Let's begin with a lysine. It sits on a helix of our target, the NADPH-dependent preQ0 reductase of Enterobacteriaceae, near a hydrophobic patch and the edge of a strand. The structures and binding changes we'll discuss are a computer model's predictions, not observations.

Here is the target: MKLFINDLTVMDFSFLDAESGLIGDSLIVDIILEGDLNAESMVMDFSHAKKSIKHEIDKLADHVLIVPEQNSHIIVSHAGTTTEVAMLRKNGETQCFISGPQESFWLVQTDNINSRCLESQIEKHLLACLPQGVKDITITLRPESINGDSYHYSHGLKKHRGNCQRIAHGASLCDQNFCGW

And here is our starting minibinder, 73 residues long: MSPRMLELKSAVEFALETTYEDGQWVVLIDGGLEVMIRRKHPQTKELEVIIENATPEERALIERSHEDFKRRN

Predicted starting complex, target first:
């Protein structure tokens, strides 16, 4: 038996885009649960699965910056418990620099952040958390639609006076370009 | 009631509950059977149940589950 649940939750997240810099976005989460269950076990397992999936998605995206670790213009380094992320221009100059605790970052093994890579990462994470009786899960991330329009919330770099902008739990953004504005 | 029909009843009751409480759109698929459960209007909790390719026994079970749910809620 398959269960399609549309509009399970909304995933709000922030990520580094190699072209646009720091972006915030919101995607609607739809799920497909597949199980081969007895009636009572299936009802309990799907209710548990739904709650667990919503909880894990909220934890994955909540107060973190998603970083495409394989992008050739993004450098990730670790200094003790601090993670540092630099996004570079083609000429090697730092476009932006982000520093924070390791838990403030979600490092993804990809060169670009998109819905397909996030779907794959979430499904892989959730497979370890599937309750007994749920055999498979499919995650679909889609844009929020209001009267047929797509809605995106972007958080771009802004001029600011020598202070780093807070963008995630414990993480700070420093725009190295504000000195040349 | 057969084990499969008990499974179907439990899945339909789950879909009615999650649609009623959370406003979600749920589709059940089992072989050729397809059941869609959604709110009839976004502003009300009235549910719409659309049944495709059901046997007479399956249809009766799903329709009874919907009627019983409406009486409780």
């Amino acid at each position: 038996m398959k269960l399609f649940i549309n509009d399970l939750t909304v995933m709000d997240f922030s990520f580094l885009d190699a072209e646009s810099g720091l972006i915030g976005d919101s995607l609607i989460v739809d799920i497909i649960l597949e199980g081969d269950l007895n009636a009572e076990s299936m009802v309990m397992d799907f209710s548990h699965a739904k709650k667990s999936i919503k909880h894990e998605i909220d934890k994955l995206a909540d107060h973190v910056l998603i970083v495409p670790e394989q992008n050739s213009h993004i450098i990730v380094s670790h200094a003790g418990t601090t993670t540092e992320v630099a996004m570079l221009r083609k000429n090697g100059e730092t476009q932006c620099f982000i520093s924070g605790p390791q838990e403030s970052f979600w490092l993804v093994q990809t060169d670009n952040i998109n819905s397909r890579c996030l779907e794959s990462q979430i499904e892989k994470h959730l497979l370890a958390c599937l309750p007994q009786g749920v055999k498979d899960i499919t995650i679909t991330l889609r844009p929020e639609s209001i009267n047929g329009d797509s809605y995106h919330y972007s958080h771009g770099l802004k001029k600011h006076r020598g202070n780093c902008q807070r963008i995630a739990h414990g993480a700070s953004l420093c725009d190295q370009n504000f000195c040349g504005w | 009631m057969s084990p499969r029909m008990l499974e179907l009843k439990s899945a339909v009751e789950f879909a009615l509950e999650t649609t009623y409480e959370d406003g979600q759109w749920v589709v059940l698929i089992d072989g050729g059977l397809e059941v869609m459960i959604r709110r009839k209007h976004p502003q009300t909790k009235e549910l719409e149940v659309i049944i495709e390719n059901a046997t007479p026994e399956e249809r009766a079970l799903i329709e009874r589950s919907h009627e019983d749910f409406k009486r409780r809620n």

That lysine is K50, and the binder's T18, D22 and Q24 all make polar contacts with it. From the binder's first helix, F14 reaches into the hydrophobic patch, while the backbones of binder residues 25, 27 and 29 pair with the target's N6, F4 and K2. We'll compare each design with the best so far, the parent.

We start with E7P, which is predicted to weaken binding greatly. The binder's glutamate lies against target residues M1, L37, N38 and A39 and hydrogen-bonds to the L37 backbone. With proline, no reliable complex emerges, probably because a residue with no amide hydrogen disrupts the helix.

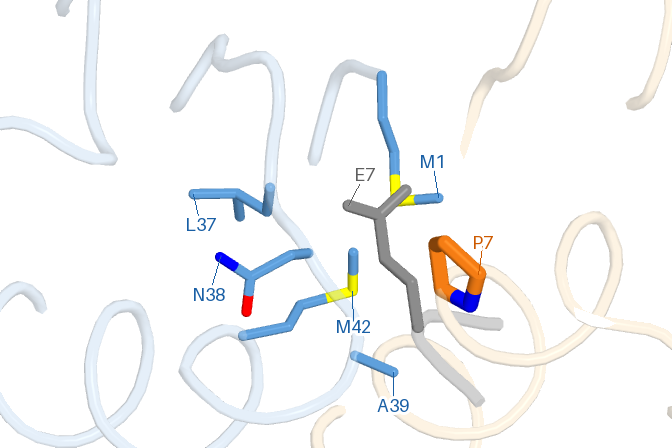
E7P, with the old side chain gray, the new one orange, and target residues M1, L37, N38, A39 and M42 blue. In every panel, a dashed line is a polar contact in that particular model; the text goes by what most predictions agree on, which may be fewer bonds.

Q24G, in a binder loop, should leave predicted binding about the same. Glutamine touches the target's I5 and hydrogen-bonds to its K50 and L8 backbone; glycine only grazes its N6 and D7. Perhaps extra backbone freedom offsets the lost contacts. We keep the parent.

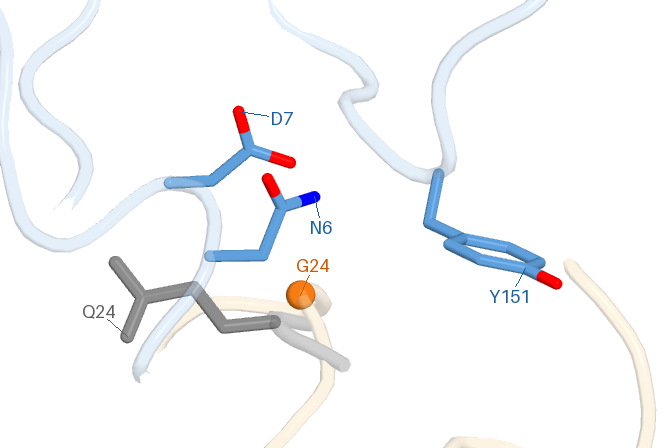
Q24G near target N6, D7 and Y151, with the old binder laid onto the new pose.

A design pairing L8G with V27A is expected to be a much weaker binder. In the parent, L8 brushes the target's M1 and V27 rests on its F4; the variant cannot be placed with confidence. Glycine may destabilize the helix, but we can't separate the two substitutions.

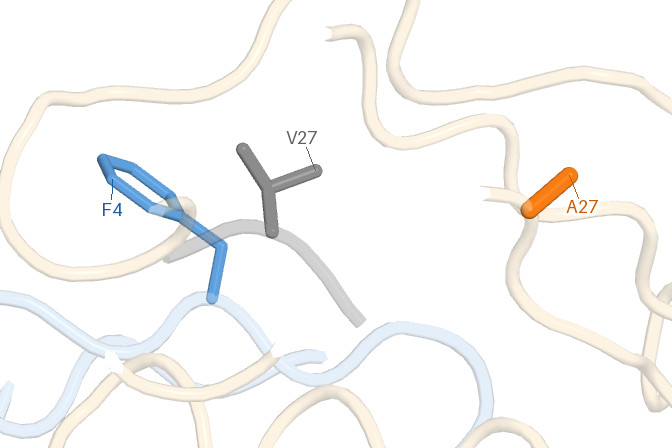
V27A beside target F4, overlaid on the parent's pose.

Combine S10D with L28G, and the prediction is much weaker binding. The helix's S10 meets target V43, and the strand's L28 meets target L3. The new binding mode is uncertain, but either a charge beside valine or the loss of leucine's packing could be costly.

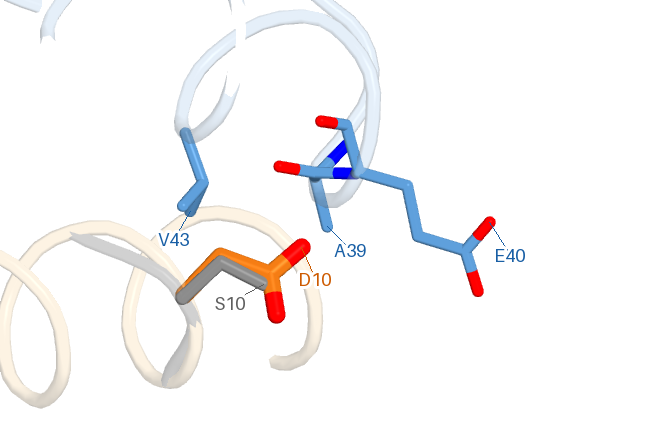
S10D in the parent's pose, with target A39, E40 and V43.

What about Q24V? It is predicted to weaken binding. The loop loses its hydrogen-bonding side chain, and no clear pose results. Since glycine was tolerated, that loss alone is a poor explanation; valine's branching near the backbone may suit this loop badly.

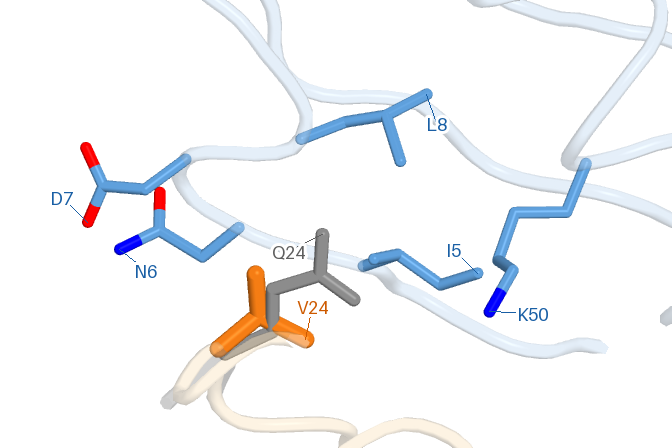
Q24V among target I5, N6, D7, L8 and K50.

With Q24K and L28Q together, we expect a much weaker binder. There is no trustworthy complex to inspect. Lysine might repel the target's K50, and glutamine brings a polar group to the hydrophobic contact with target L3; either could contribute.

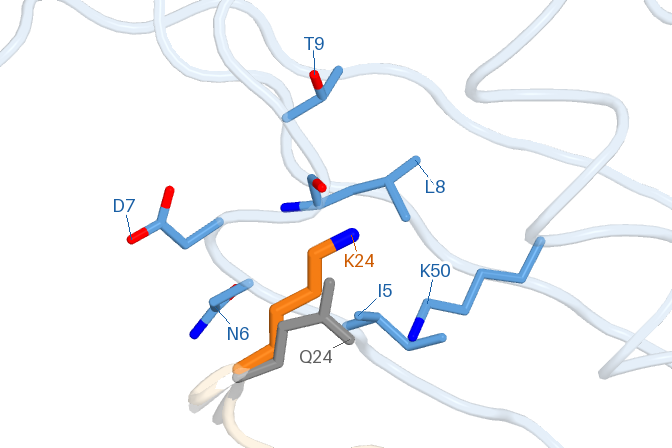
Q24K placed on the parent's pose, near target I5, D7, L8 and K50.

The substitution I29L makes little difference to predicted binding. Both residues touch the target's F4 and keep the backbone hydrogen bond to its K2, so this strand position seems indifferent to where the side chain branches. Isoleucine stays.

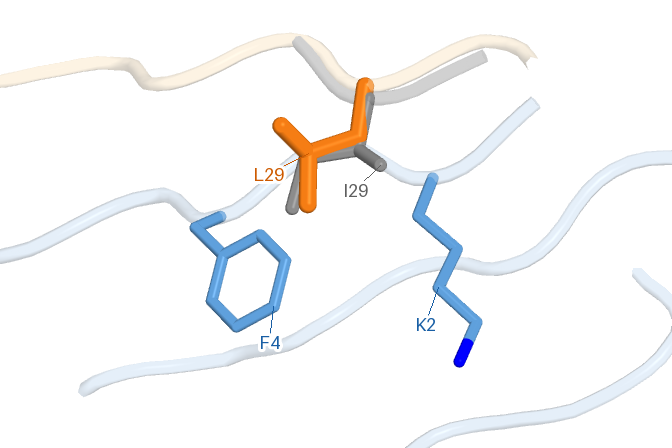
I29L alongside target K2 and F4.

Now take F14M, which is predicted to weaken binding. Phenylalanine spans the target's L3, I5, F46, S47 and K50, bridging strand and helix. Methionine reaches only its V43 and F46. A broad, rigid ring apparently fills this space better than a flexible chain.

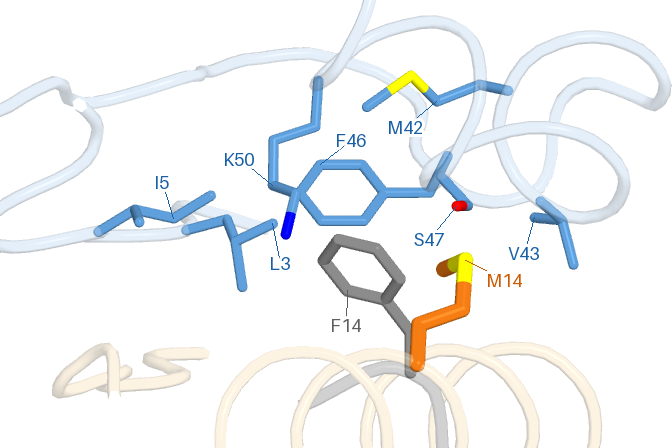
F14M facing target L3, I5, V43, F46, S47 and K50.

The E7M design is expected to be a stronger binder. Methionine gives up glutamate's hydrogen bond and its contacts with target N38 and A39, but stays against M1 and L37. Those nonpolar target residues plausibly prefer an uncharged neighbor. This becomes our parent.

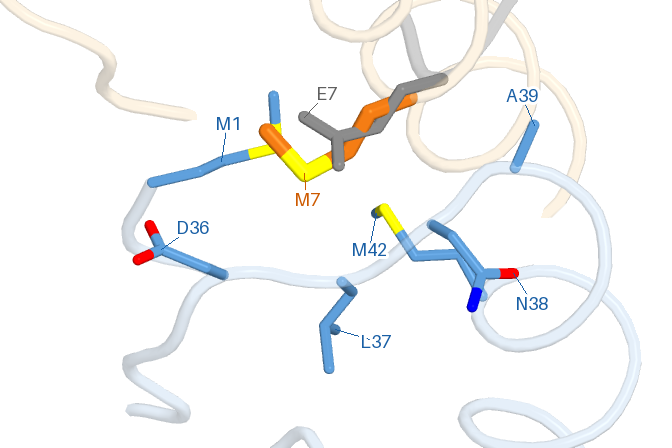
E7M next to target M1, L37, N38 and A39.

On the binder's first strand, V26I is predicted to weaken binding sharply. Valine touches the target's L3, whereas isoleucine touches its I5. The whole binder shifts, and its T18 loses the hydrogen bond to target K50. One extra carbon may be more than this spot can hold.

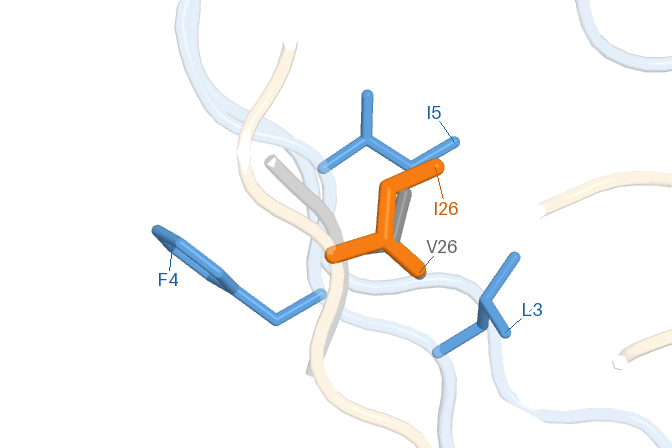
V26I against target L3, F4 and I5.

Next, Q24S with I29A gives what we expect to be a weaker binder. Serine hydrogen-bonds to the target's D7 backbone but drops glutamine's links to I5, L8 and K50. Alanine preserves the backbone pairing with target K2. Binder D22 gains a salt bridge to target K54, apparently too little compensation, though we can't assign the loss to either substitution.

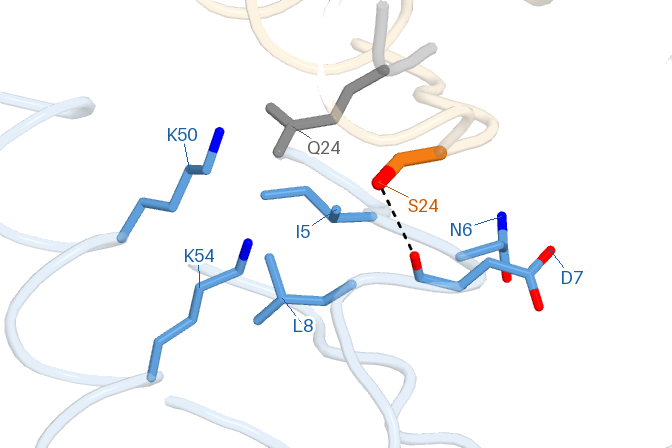
Q24S with target I5, D7, L8, K50 and K54.

Making W25T and L28Y together is predicted to strengthen binding. In the loop, threonine gives up tryptophan's side-chain contacts with target N6 but retains the backbone bonds. On the strand, tyrosine covers target M1 and L3, as leucine does in the parent. Its ring may fit them better, but the contacts don't settle which change helps. We carry both forward, along with E7M.

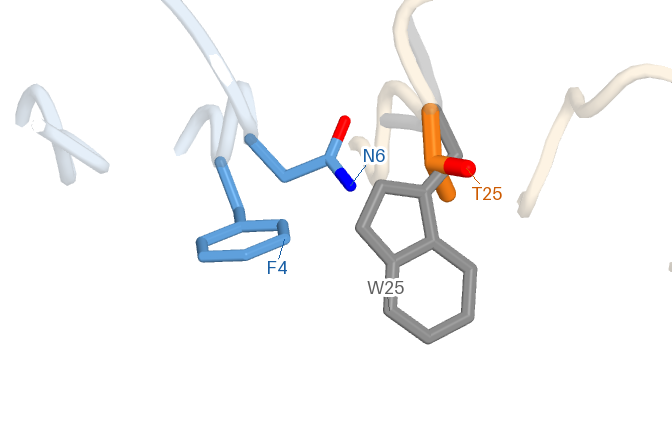
W25T beside target F4 and N6.

For Q24N plus T25P, the expectation is a much weaker binder. In the parent, Q24 hydrogen-bonds to target D7 and K50, and the T25 backbone pairs with target N6. The variant finds no convincing pose. Proline could break that pairing, although the shorter asparagine may matter too.

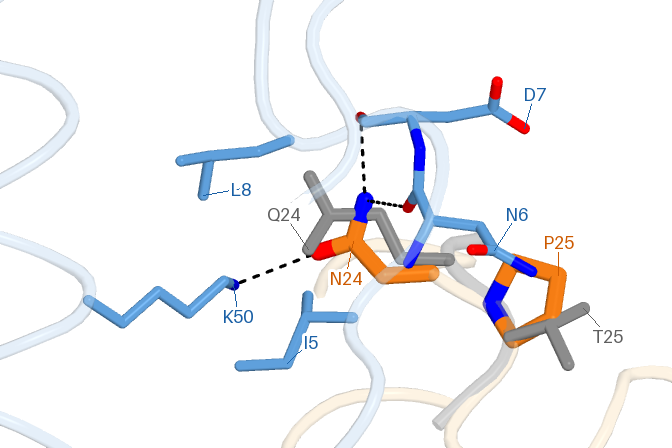
Q24N and T25P near target I5, N6, D7, L8 and K50.

Over on the binder's second strand, M36V is predicted to weaken binding severely. This methionine has no consistent target contact in the parent, and the variant's placement is uncertain, so contacts offer no explanation. The binder's own fold may be affected.

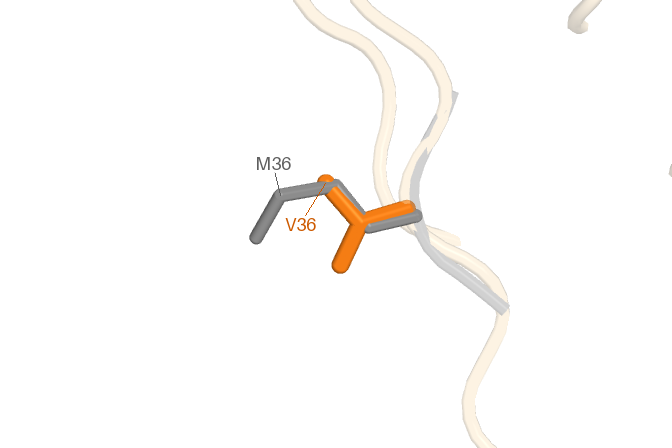
M36V overlaid on the parent's pose, with no target residue close enough to draw.

Put F14M together with D22Q, and the design is expected to be a much weaker binder. These helix substitutions remove both the ring in the hydrophobic patch and the charge paired with target K50, leaving no dependable complex. F14M alone cost less in an earlier parent, which suggests that the salt bridge contributes.

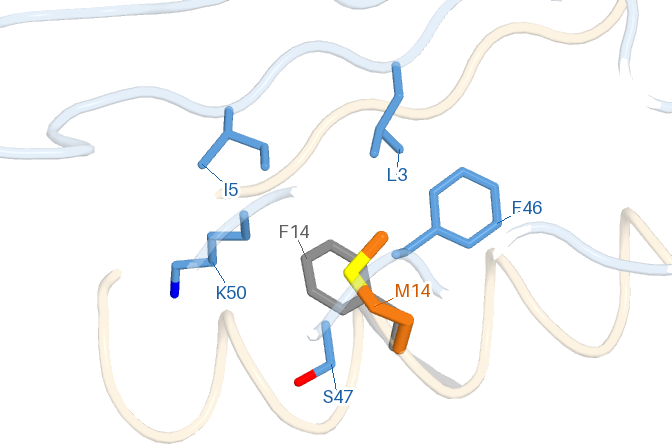
F14M in the parent's pose, with target L3, I5, F46, S47 and K50.

Now consider V27G, which is predicted to strengthen binding. Glycine loses valine's packing against target F4 but keeps the backbone hydrogen bond, and the binder's M36 now reaches that ring. Binder V26 adds a contact with target I5, and Q24 regains a bond to the target's L8 backbone, though T25 loses one to target N6. Removing the side chain may let the surfaces settle closer. We keep it.

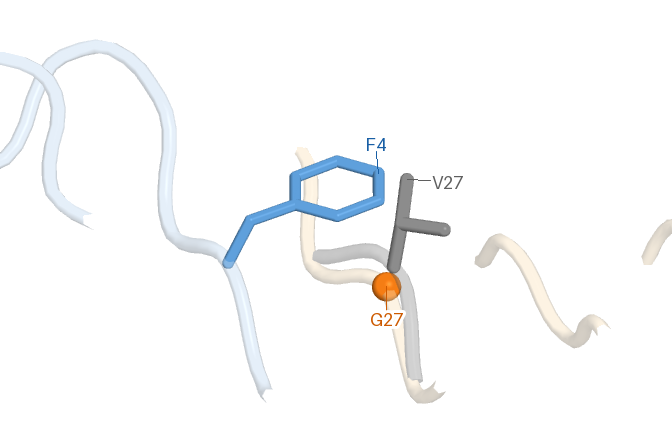
V27G opposite target F4.

That gives us the best design overall, carrying E7M, W25T, V27G and L28Y, and it is expected to be a much stronger binder than the start.

Here is its sequence: MSPRMLMLKSAVEFALETTYEDGQTVGYIDGGLEVMIRRKHPQTKELEVIIENATPEERALIERSHEDFKRRN

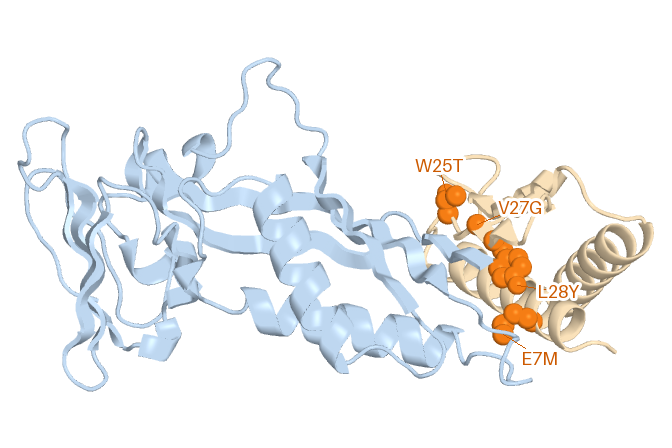
The whole final complex, with the target pale blue, the binder pale orange and side chains that differ from the start as orange spheres.

So what does this target want? The predictions favor a binder whose backbone at 25, 27 and 29 pairs with the target's N6, F4 and K2. Bulk isn't required at 27, where glycine appears to make room for the binder's M36. On either side, they favor valine at 26 and a large side chain at 28, here tyrosine introduced with T25, to cover the target's M1, L3 and I5.

On the binder's helix, they favor phenylalanine at 14 and methionine at 7, which ends up against target L37, V43, M44 and F46. They disfavor proline at 7, isoleucine at 26, valine at 24 or 36, and possibly proline at 25. And for the lysine we began with, the target's K50, they favor a negative charge at binder position 22, with glutamine at 24 as an apparently optional second partner.